A tryptophan, one helical turn from a second, is the landmark of this site on a DUF2958 domain-containing protein from Sphingomonadaceae. Strands and a loop beside that helix complete the surface facing a 66-residue minibinder. Every structure and effect described here is a computed prediction for the interface, and none is measured.

Target sequence: MIVLTPTARFALRANHINRRAAAERRQFEPDPTPVIKFFNPLGAQTWLATELADDDDAVWGLADLGFGCPEVGPWSLSELSSIRLPFGMSIEIDQNFSSGVPISVWAAWSRRTG

Starting binder: MSIKERLEELAETHSDDPKFKKKFLEELEEAEDDEDLADAILGWMYRGPVSSEMTNRLMELYKELQ

Predicted structure:
Amino acid sequence: MIVLTPTARFALRANHINRRAAAERRQFEPDPTPVIKFFNPLGAQTWLATELADDDDAVWGLADLGFGCPEVGPWSLSELSSIRLPFGMSIEIDQNFSSGVPISVWAAWSRRTG
Amino acid sequence: MSIKERLEELAETHSDDPKFKKKFLEELEEAEDDEDLADAILGWMYRGPVSSEMTNRLMELYKELQ
């Protein structure tokens, strides 16, 4: 089961609130840095999360399934948590993924190198 | 020391995964400009869990390439 630390949850929530506020003010969309990386330890699938919605389940970020078509958009934390891999493994979390590189840069990079 | 040489040293001293190290060093050898080196750094952070210390070292070099 994926469990967010309070620090990670707060950062994801703050980014969501900032994006909503920018939209309400008709300002440019924020370009936050990823807060957490999720990954398949047995494969190439990688998710970089920047936002968490009010329901504590909808996450916004980069989803790279390893097929050269990385996408930025929403996905479900509970669905990610439900994935079961061989050998009793599941999707893992890298809570040390604190790069300072904006999500747009990661998206362009993954499309260019994927 | 060049940024490329500093990256090579980091890979030699801080990577225990032979497949990852080999791929990363090949990317450095094939790099033609600073953008290629920056892409290699992003690849390192993206593909594996890295310690906070390693992340800081990689980001210092990444910022120098910007």
């Amino acid at each position: 089961m994926i469990v967010l630390t309070p620090t990670a949850r707060f950062a994801l929530r703050a980014n969501h609130i900032n994006r909503r506020a920018a939209a309400e003010r008709r300002q440019f969309e924020p370009d936050p840095t990823p807060v957490i990386k999720f990954f398949n330890p047995l494969g190439a699938q990688t998710w970089l999360a920047t936002e968490l919605a009010d329901d504590d389940d909808a996450v916004w970020g980069l989803a790279d399934l390893g097929f050269g078509c990385p996408e930025v958009g929403p996905w479900s934390l509970s669905e990610l948590s439900s994935i079961r891999l061989p050998f009793g493994m599941s999707i893992e979390i890298d809570q040390n993924f604190s790069s300072g590189v904006p999500i747009s840069v990661w998206a362009a990079w993954s499309r260019r190198t994927g | 020391m060049s940024i490329k040489e500093r990256l090579e040293e980091l890979a030699e001293t801080h990577s225990d995964d032979p497949k990852f190290k080999k791929k990363f060093l090949e990317e450095l050898e094939e790099a033609e400009d600073d953008e290629d080196l920056a892409d290699a750094i992003l690849g390192w952070m993206y593909r594996g869990p890295v310690s906070s210390e390693m992340t800081n070292r990689l980001m210092e070099l990444y910022k120098e390439l910007q």

Substituted positions are always the binder's, and the residues they touch are the target's. Each round is compared with the current lead, initially the starting binder.

Q: Round one tries L to N at position 42 and S to N at position 52. L42 packs against target V101, W106 and W109, while S52 grazes N96. What happens?

A: The calculation strongly disfavors the pair and finds no reliable pose. A polar amide probably suits that hydrophobic patch poorly, though neither substitution is tested alone.

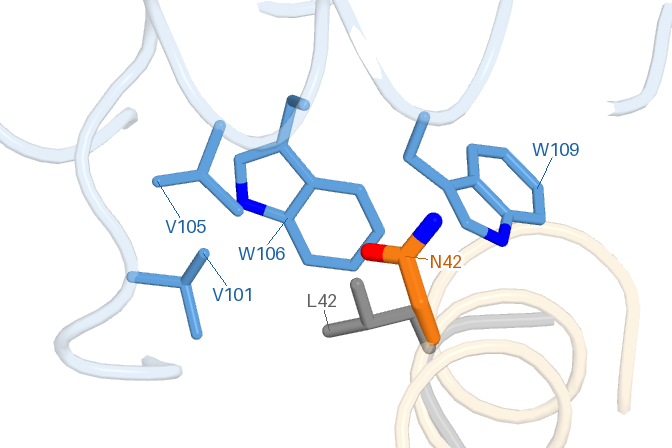
L to N at position 42, laid onto the earlier pose near V101, W106 and W109, with the old side chain gray, the new orange and target residues blue. Throughout, dashed lines are the polar contacts of just the one model drawn; the text counts only contacts that most of the models share.

Q: What about E to R at position 30 and T to Y at position 55? E30 has no steady contact, and T55 only brushes target N96 and S98.

A: Predicted affinity is higher, and both enter the current lead. Y55 hydrogen-bonds to target K37 and D94 and packs against D94, N96 and F97, while binder V50 and S52 gain hydrogen bonds to N96. With R30 making no steady contact, tyrosine's reach is the likelier cause.

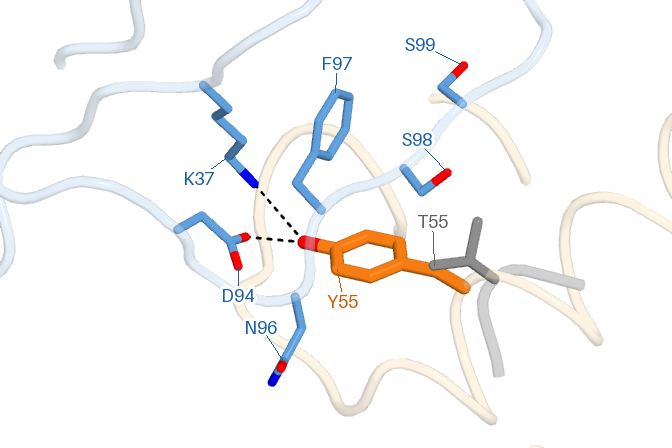
T to Y at position 55, with target K37, D94, N96 and F97.

Q: D39 forms a salt bridge with target R112 and meets W109 through packing and a backbone hydrogen bond. S51 skims N96. How do D to A at position 39 and S to M at position 51 fare?

A: They bring a large predicted loss. A39 keeps only the backbone bond, and M51 finds no steady partner. Losing the charge pairing and packing plausibly contributes.

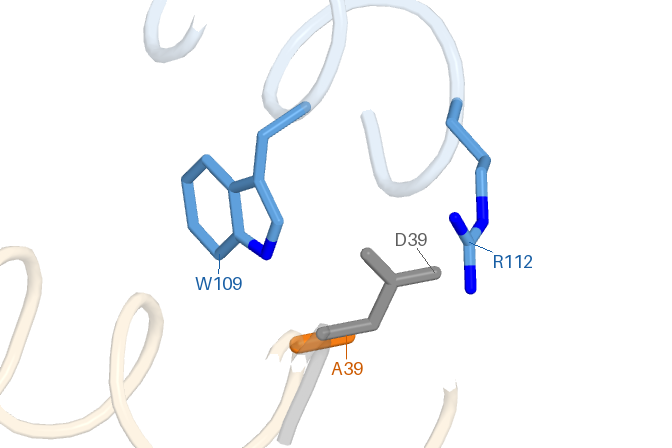
D to A at position 39, with target W109 and R112.

Q: Next come Y to L at position 55 and M to F at position 59. Y55 bonds to target K37 and D94, and M59 rests on G100 and V101. What follows?

A: The pair is heavily disfavored, with no dependable pose. Leucine lacks tyrosine's hydrogen-bonding hydroxyl, and phenylalanine may crowd the loop.

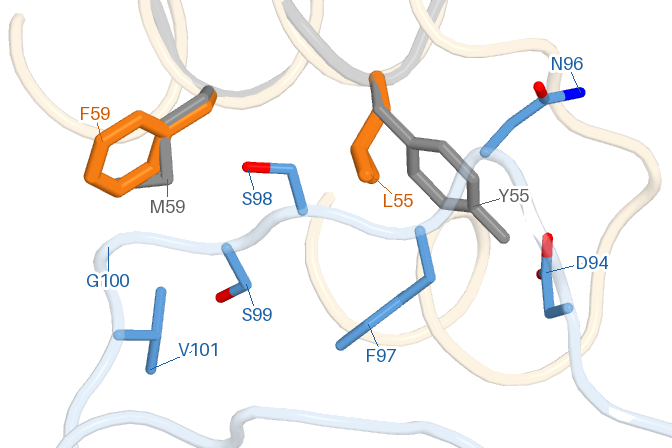
Y to L at position 55 and M to F at position 59, laid onto the earlier pose near target D94, F97 and V101.

Q: And E to M at position 35, which barely reaches target R112, with Y to W at position 55, the partner of K37 and D94?

A: Predicted affinity is much lower. M35 has no steady contact, and W55 lies against target F97, S98 and S99 without either hydrogen bond. A larger ring apparently cannot stand in for tyrosine's.

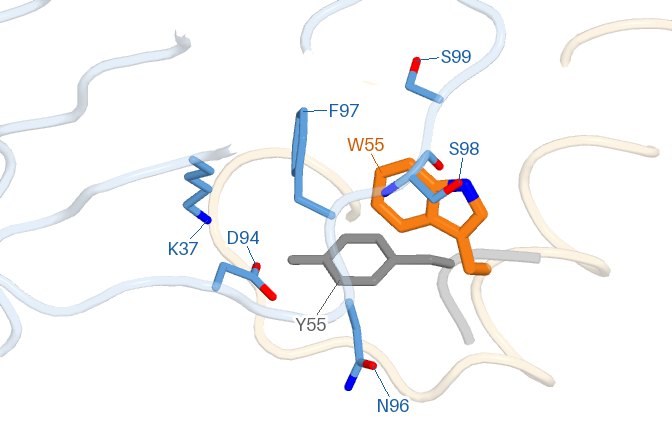
Y to W at position 55, with target D94, F97, S98 and S99.

Q: P18 has no steady contact, and E35 just grazes target R112. What comes of P to E at position 18 and E to N at position 35?

A: The calculation favors them, and both join the current lead. Neither new residue touches the target steadily, so the contacts do not explain the gain.

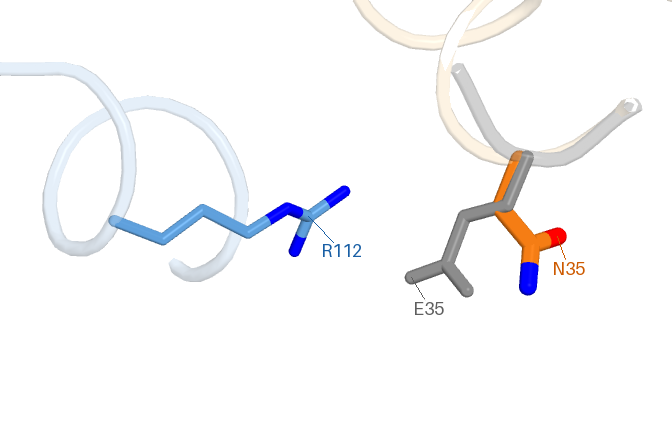
E to N at position 35, with target R112.

Q: How about D to E at position 39 and M to V at position 45? D39 engages target W109 and R112, while M45 packs on W106 and bonds through the backbone to K37.

A: These are expected to reduce affinity sharply. E39 keeps the salt bridge and backbone bond but stops packing on W109. V45 keeps its contacts and adds F97. Glutamate's extra length may spoil the fit, or branched valine may strain the helix.

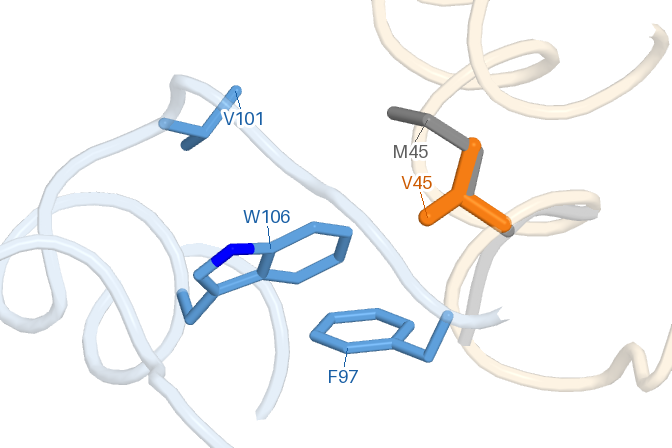
M to V at position 45, with target F97, V101 and W106.

Q: Binder Y46 lies among target T46, L48, L62, W106 and W109 and bonds to K37 and D64. Y55 bonds to D94. What do Y to P at position 46 and Y to L at position 55 do?

A: The predicted loss is large, and no trustworthy pose emerges. Proline may distort the helix, while leucine again removes the hydroxyl facing D94.

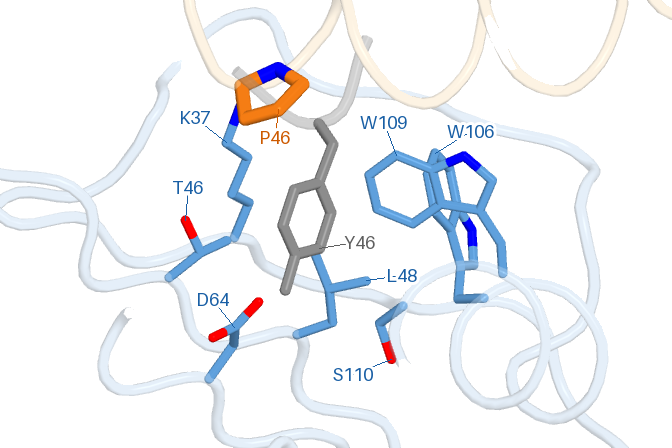
Y to P at position 46, laid onto the earlier pose near target K37, D64, W106 and W109.

Q: V50 makes a backbone hydrogen bond to target N96, and M59 lies on G100 and V101. What about V to L at position 50 and M to N at position 59?

A: The pair is expected to enhance affinity and is carried into the current lead. L50 keeps the backbone bond, and N59 hydrogen-bonds to the backbone of target S98 and G100. A small amide seems suited to this loop, although L50 may share the credit.

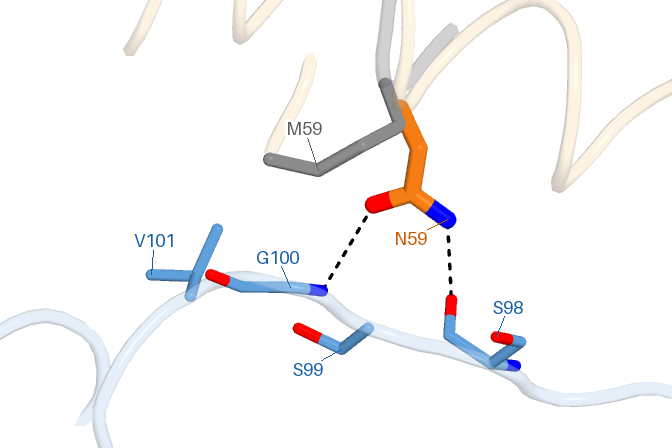
M to N at position 59, with target S98, S99, G100 and V101.

Q: This round tries L to E at position 42, against target V101, W106 and W109, and G to D at position 43, which brushes W109. What is the result?

A: Predicted affinity falls steeply, without a credible pose. Two carboxylates beside a hydrophobic patch would likely be costly to strip of water.

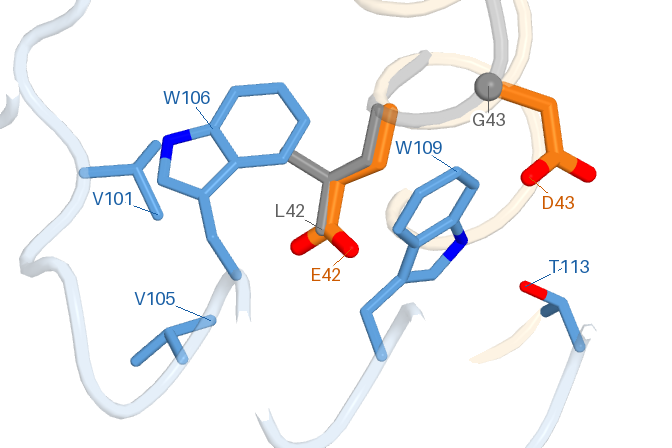
L to E at position 42 and G to D at position 43, laid onto the earlier pose near target V101, W106 and W109.

Q: What if L to E at position 42, on that same patch, accompanies D to N at position 39, the partner of target W109 and R112?

A: The calculation strongly disfavors this. N39 trades its salt bridge for a hydrogen bond and no longer packs on W109. E42 pairs with R112 and still touches W109, but leaves V101 and W106. The relocated salt bridge apparently cannot repay the lost packing.

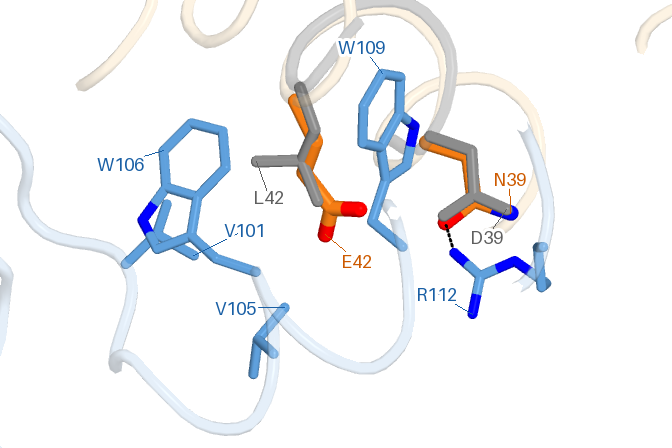
L to E at position 42 and D to N at position 39, with target V101, W106, W109 and R112.

Q: Binder Y46 bonds to target D64 and packs against T46, L48 and both tryptophans, while P49 sits on target F39. How do Y to H at position 46 and P to S at position 49 compare?

A: Predicted affinity is lower. H46 loses L48 and the hydrogen bond to D64, and S49 only skims F39 and D94. Proline's lost packing and rigidity may matter, but the two effects cannot be separated.

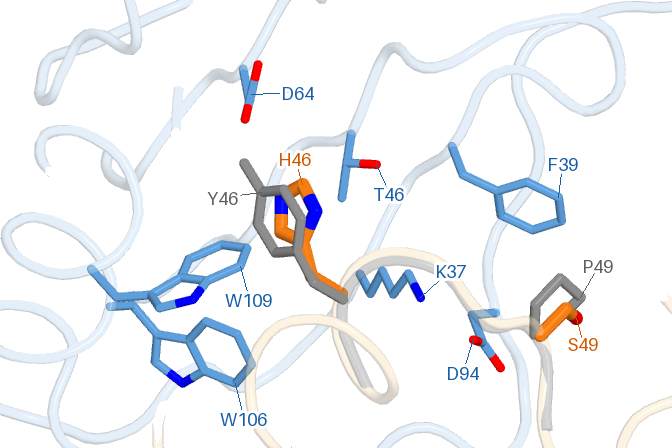
Y to H at position 46 and P to S at position 49, with target F39, D64, W106 and W109.

Q: Y55 meets target D94, N96 and F97, and N59 bonds to the loop backbone. What follows Y to Q at position 55 and N to Y at position 59?

A: A predicted loss follows. Q55 touches only F97, and Y59 packs along S99, G100 and V101. Both give up their hydrogen bonds, which packing seemingly does not replace.

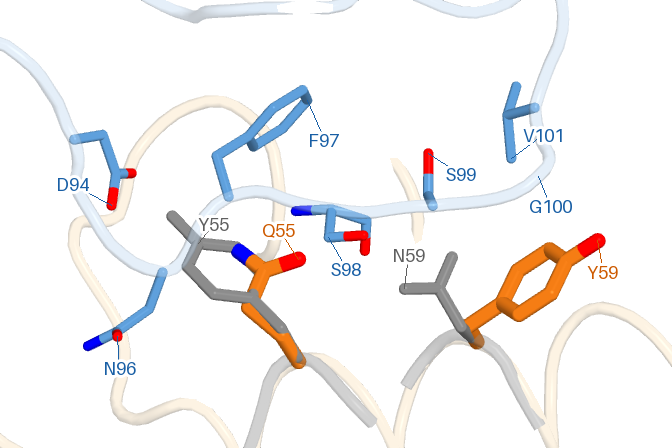
Y to Q at position 55 and N to Y at position 59, with target D94, F97, S99 and V101.

Q: And L to F at position 42, on target V101 and the tryptophans, with Y to W at position 55, beside D94, N96 and F97?

A: They are expected to reduce affinity greatly. F42 adds target V105, but W55 loses D94, and binder N59 loses its bond to G100. The extra bulk may push the binder out of register.

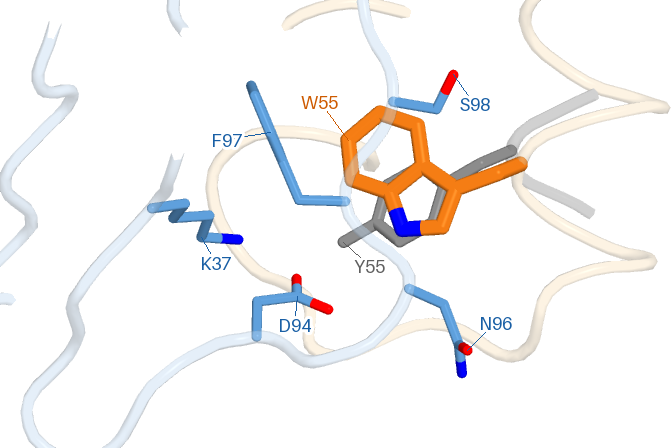
Y to W at position 55, with target D94, N96, F97 and S98.

Q: With those same contacts in play, what about L to V at position 42 and Y to T at position 55?

A: The predicted loss is large. V42 keeps leucine's partners, perhaps less snugly. T55 bonds to the backbone of target N96 and touches S98, but appears too short for D94 and F97.

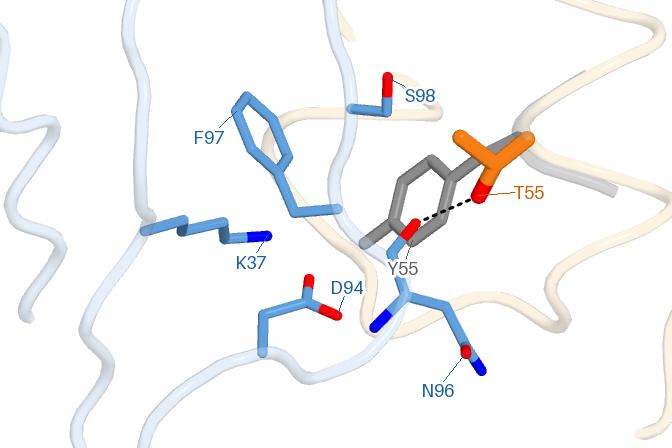
Y to T at position 55, with target D94, N96, F97 and S98.

Q: M45 packs on target S99 and W106 and makes a backbone bond to K37, while S52 bonds to N96. What do M to N at position 45 and S to T at position 52 bring?

A: Predicted affinity is about level, so the current lead stays. N45 retains K37 and W106 and bonds to the backbone of S98, perhaps offsetting lost packing on S99. T52 preserves serine's contacts.

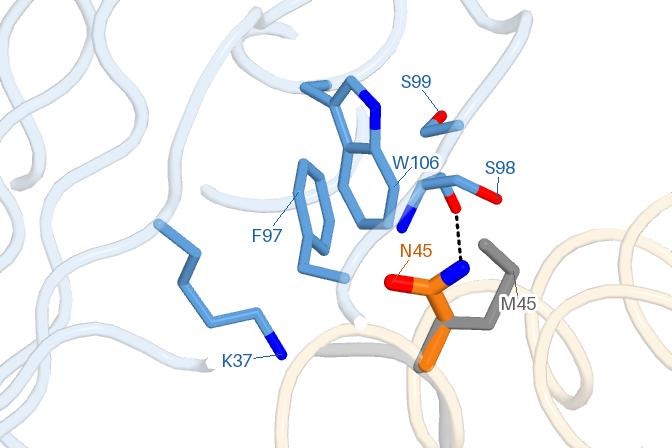
M to N at position 45, with target K37, S98, S99 and W106.

Q: Binder Y46 spans target K37, T46, L48, D64 and both tryptophans, while R47 grazes K37. How do Y to N at position 46 and R to N at position 47 fare?

A: The calculation sees little difference, and neither is kept. N46 loses L48, D64 and W106, but keeps the backbone bond to K37, touches W109 and hydrogen-bonds to target T46. N47 still grazes K37. The new bond may compensate, suggesting that the ring is replaceable.

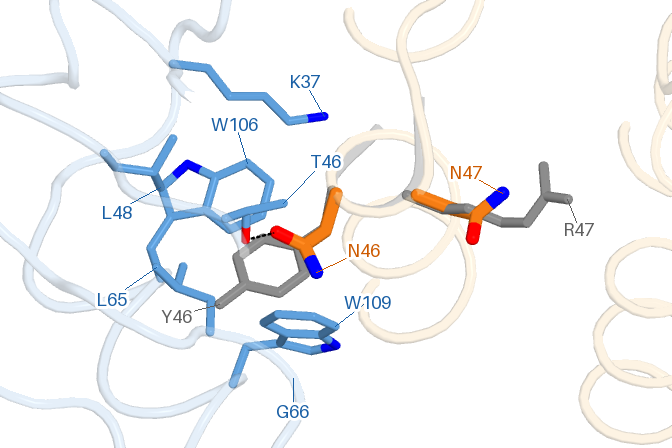
Y to N at position 46 and R to N at position 47, with target K37, T46, W106 and W109.

The best design comes from round nine and carries E18, R30, N35, L50, Y55 and N59. Its modelled interface is confident, and the calculation strongly favors it over the start.

Final binder: MSIKERLEELAETHSDDEKFKKKFLEELERAEDDNDLADAILGWMYRGPLSSEMYNRLNELYKELQ

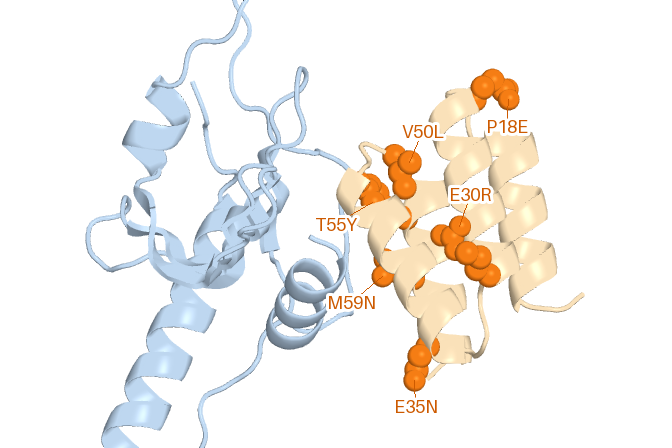
The final complex, with the target pale blue, the binder pale orange and side chains that differ from the start as orange spheres.

What this target wants is inferred from paired substitutions. The predictions favor a medium-sized hydrophobic leucine at binder position 42, against target V101, W106 and W109, and a short acidic aspartate at 39, beside W109 and R112. Along the target's loop they favor tyrosine at 55, reaching D94 and F97, a small amide at 59 for the backbone, and a small hydroxyl at 52 for N96.

Binder positions 45 and 46 make backbone bonds to target K37, and each tolerates asparagine in the pairing tried. Proline at 49, against target F39, seems worth keeping. The predictions argue against polar or charged residues at 42, proline at 46, aromatic bulk at 59, and any of the tested replacements for D39 or Y55.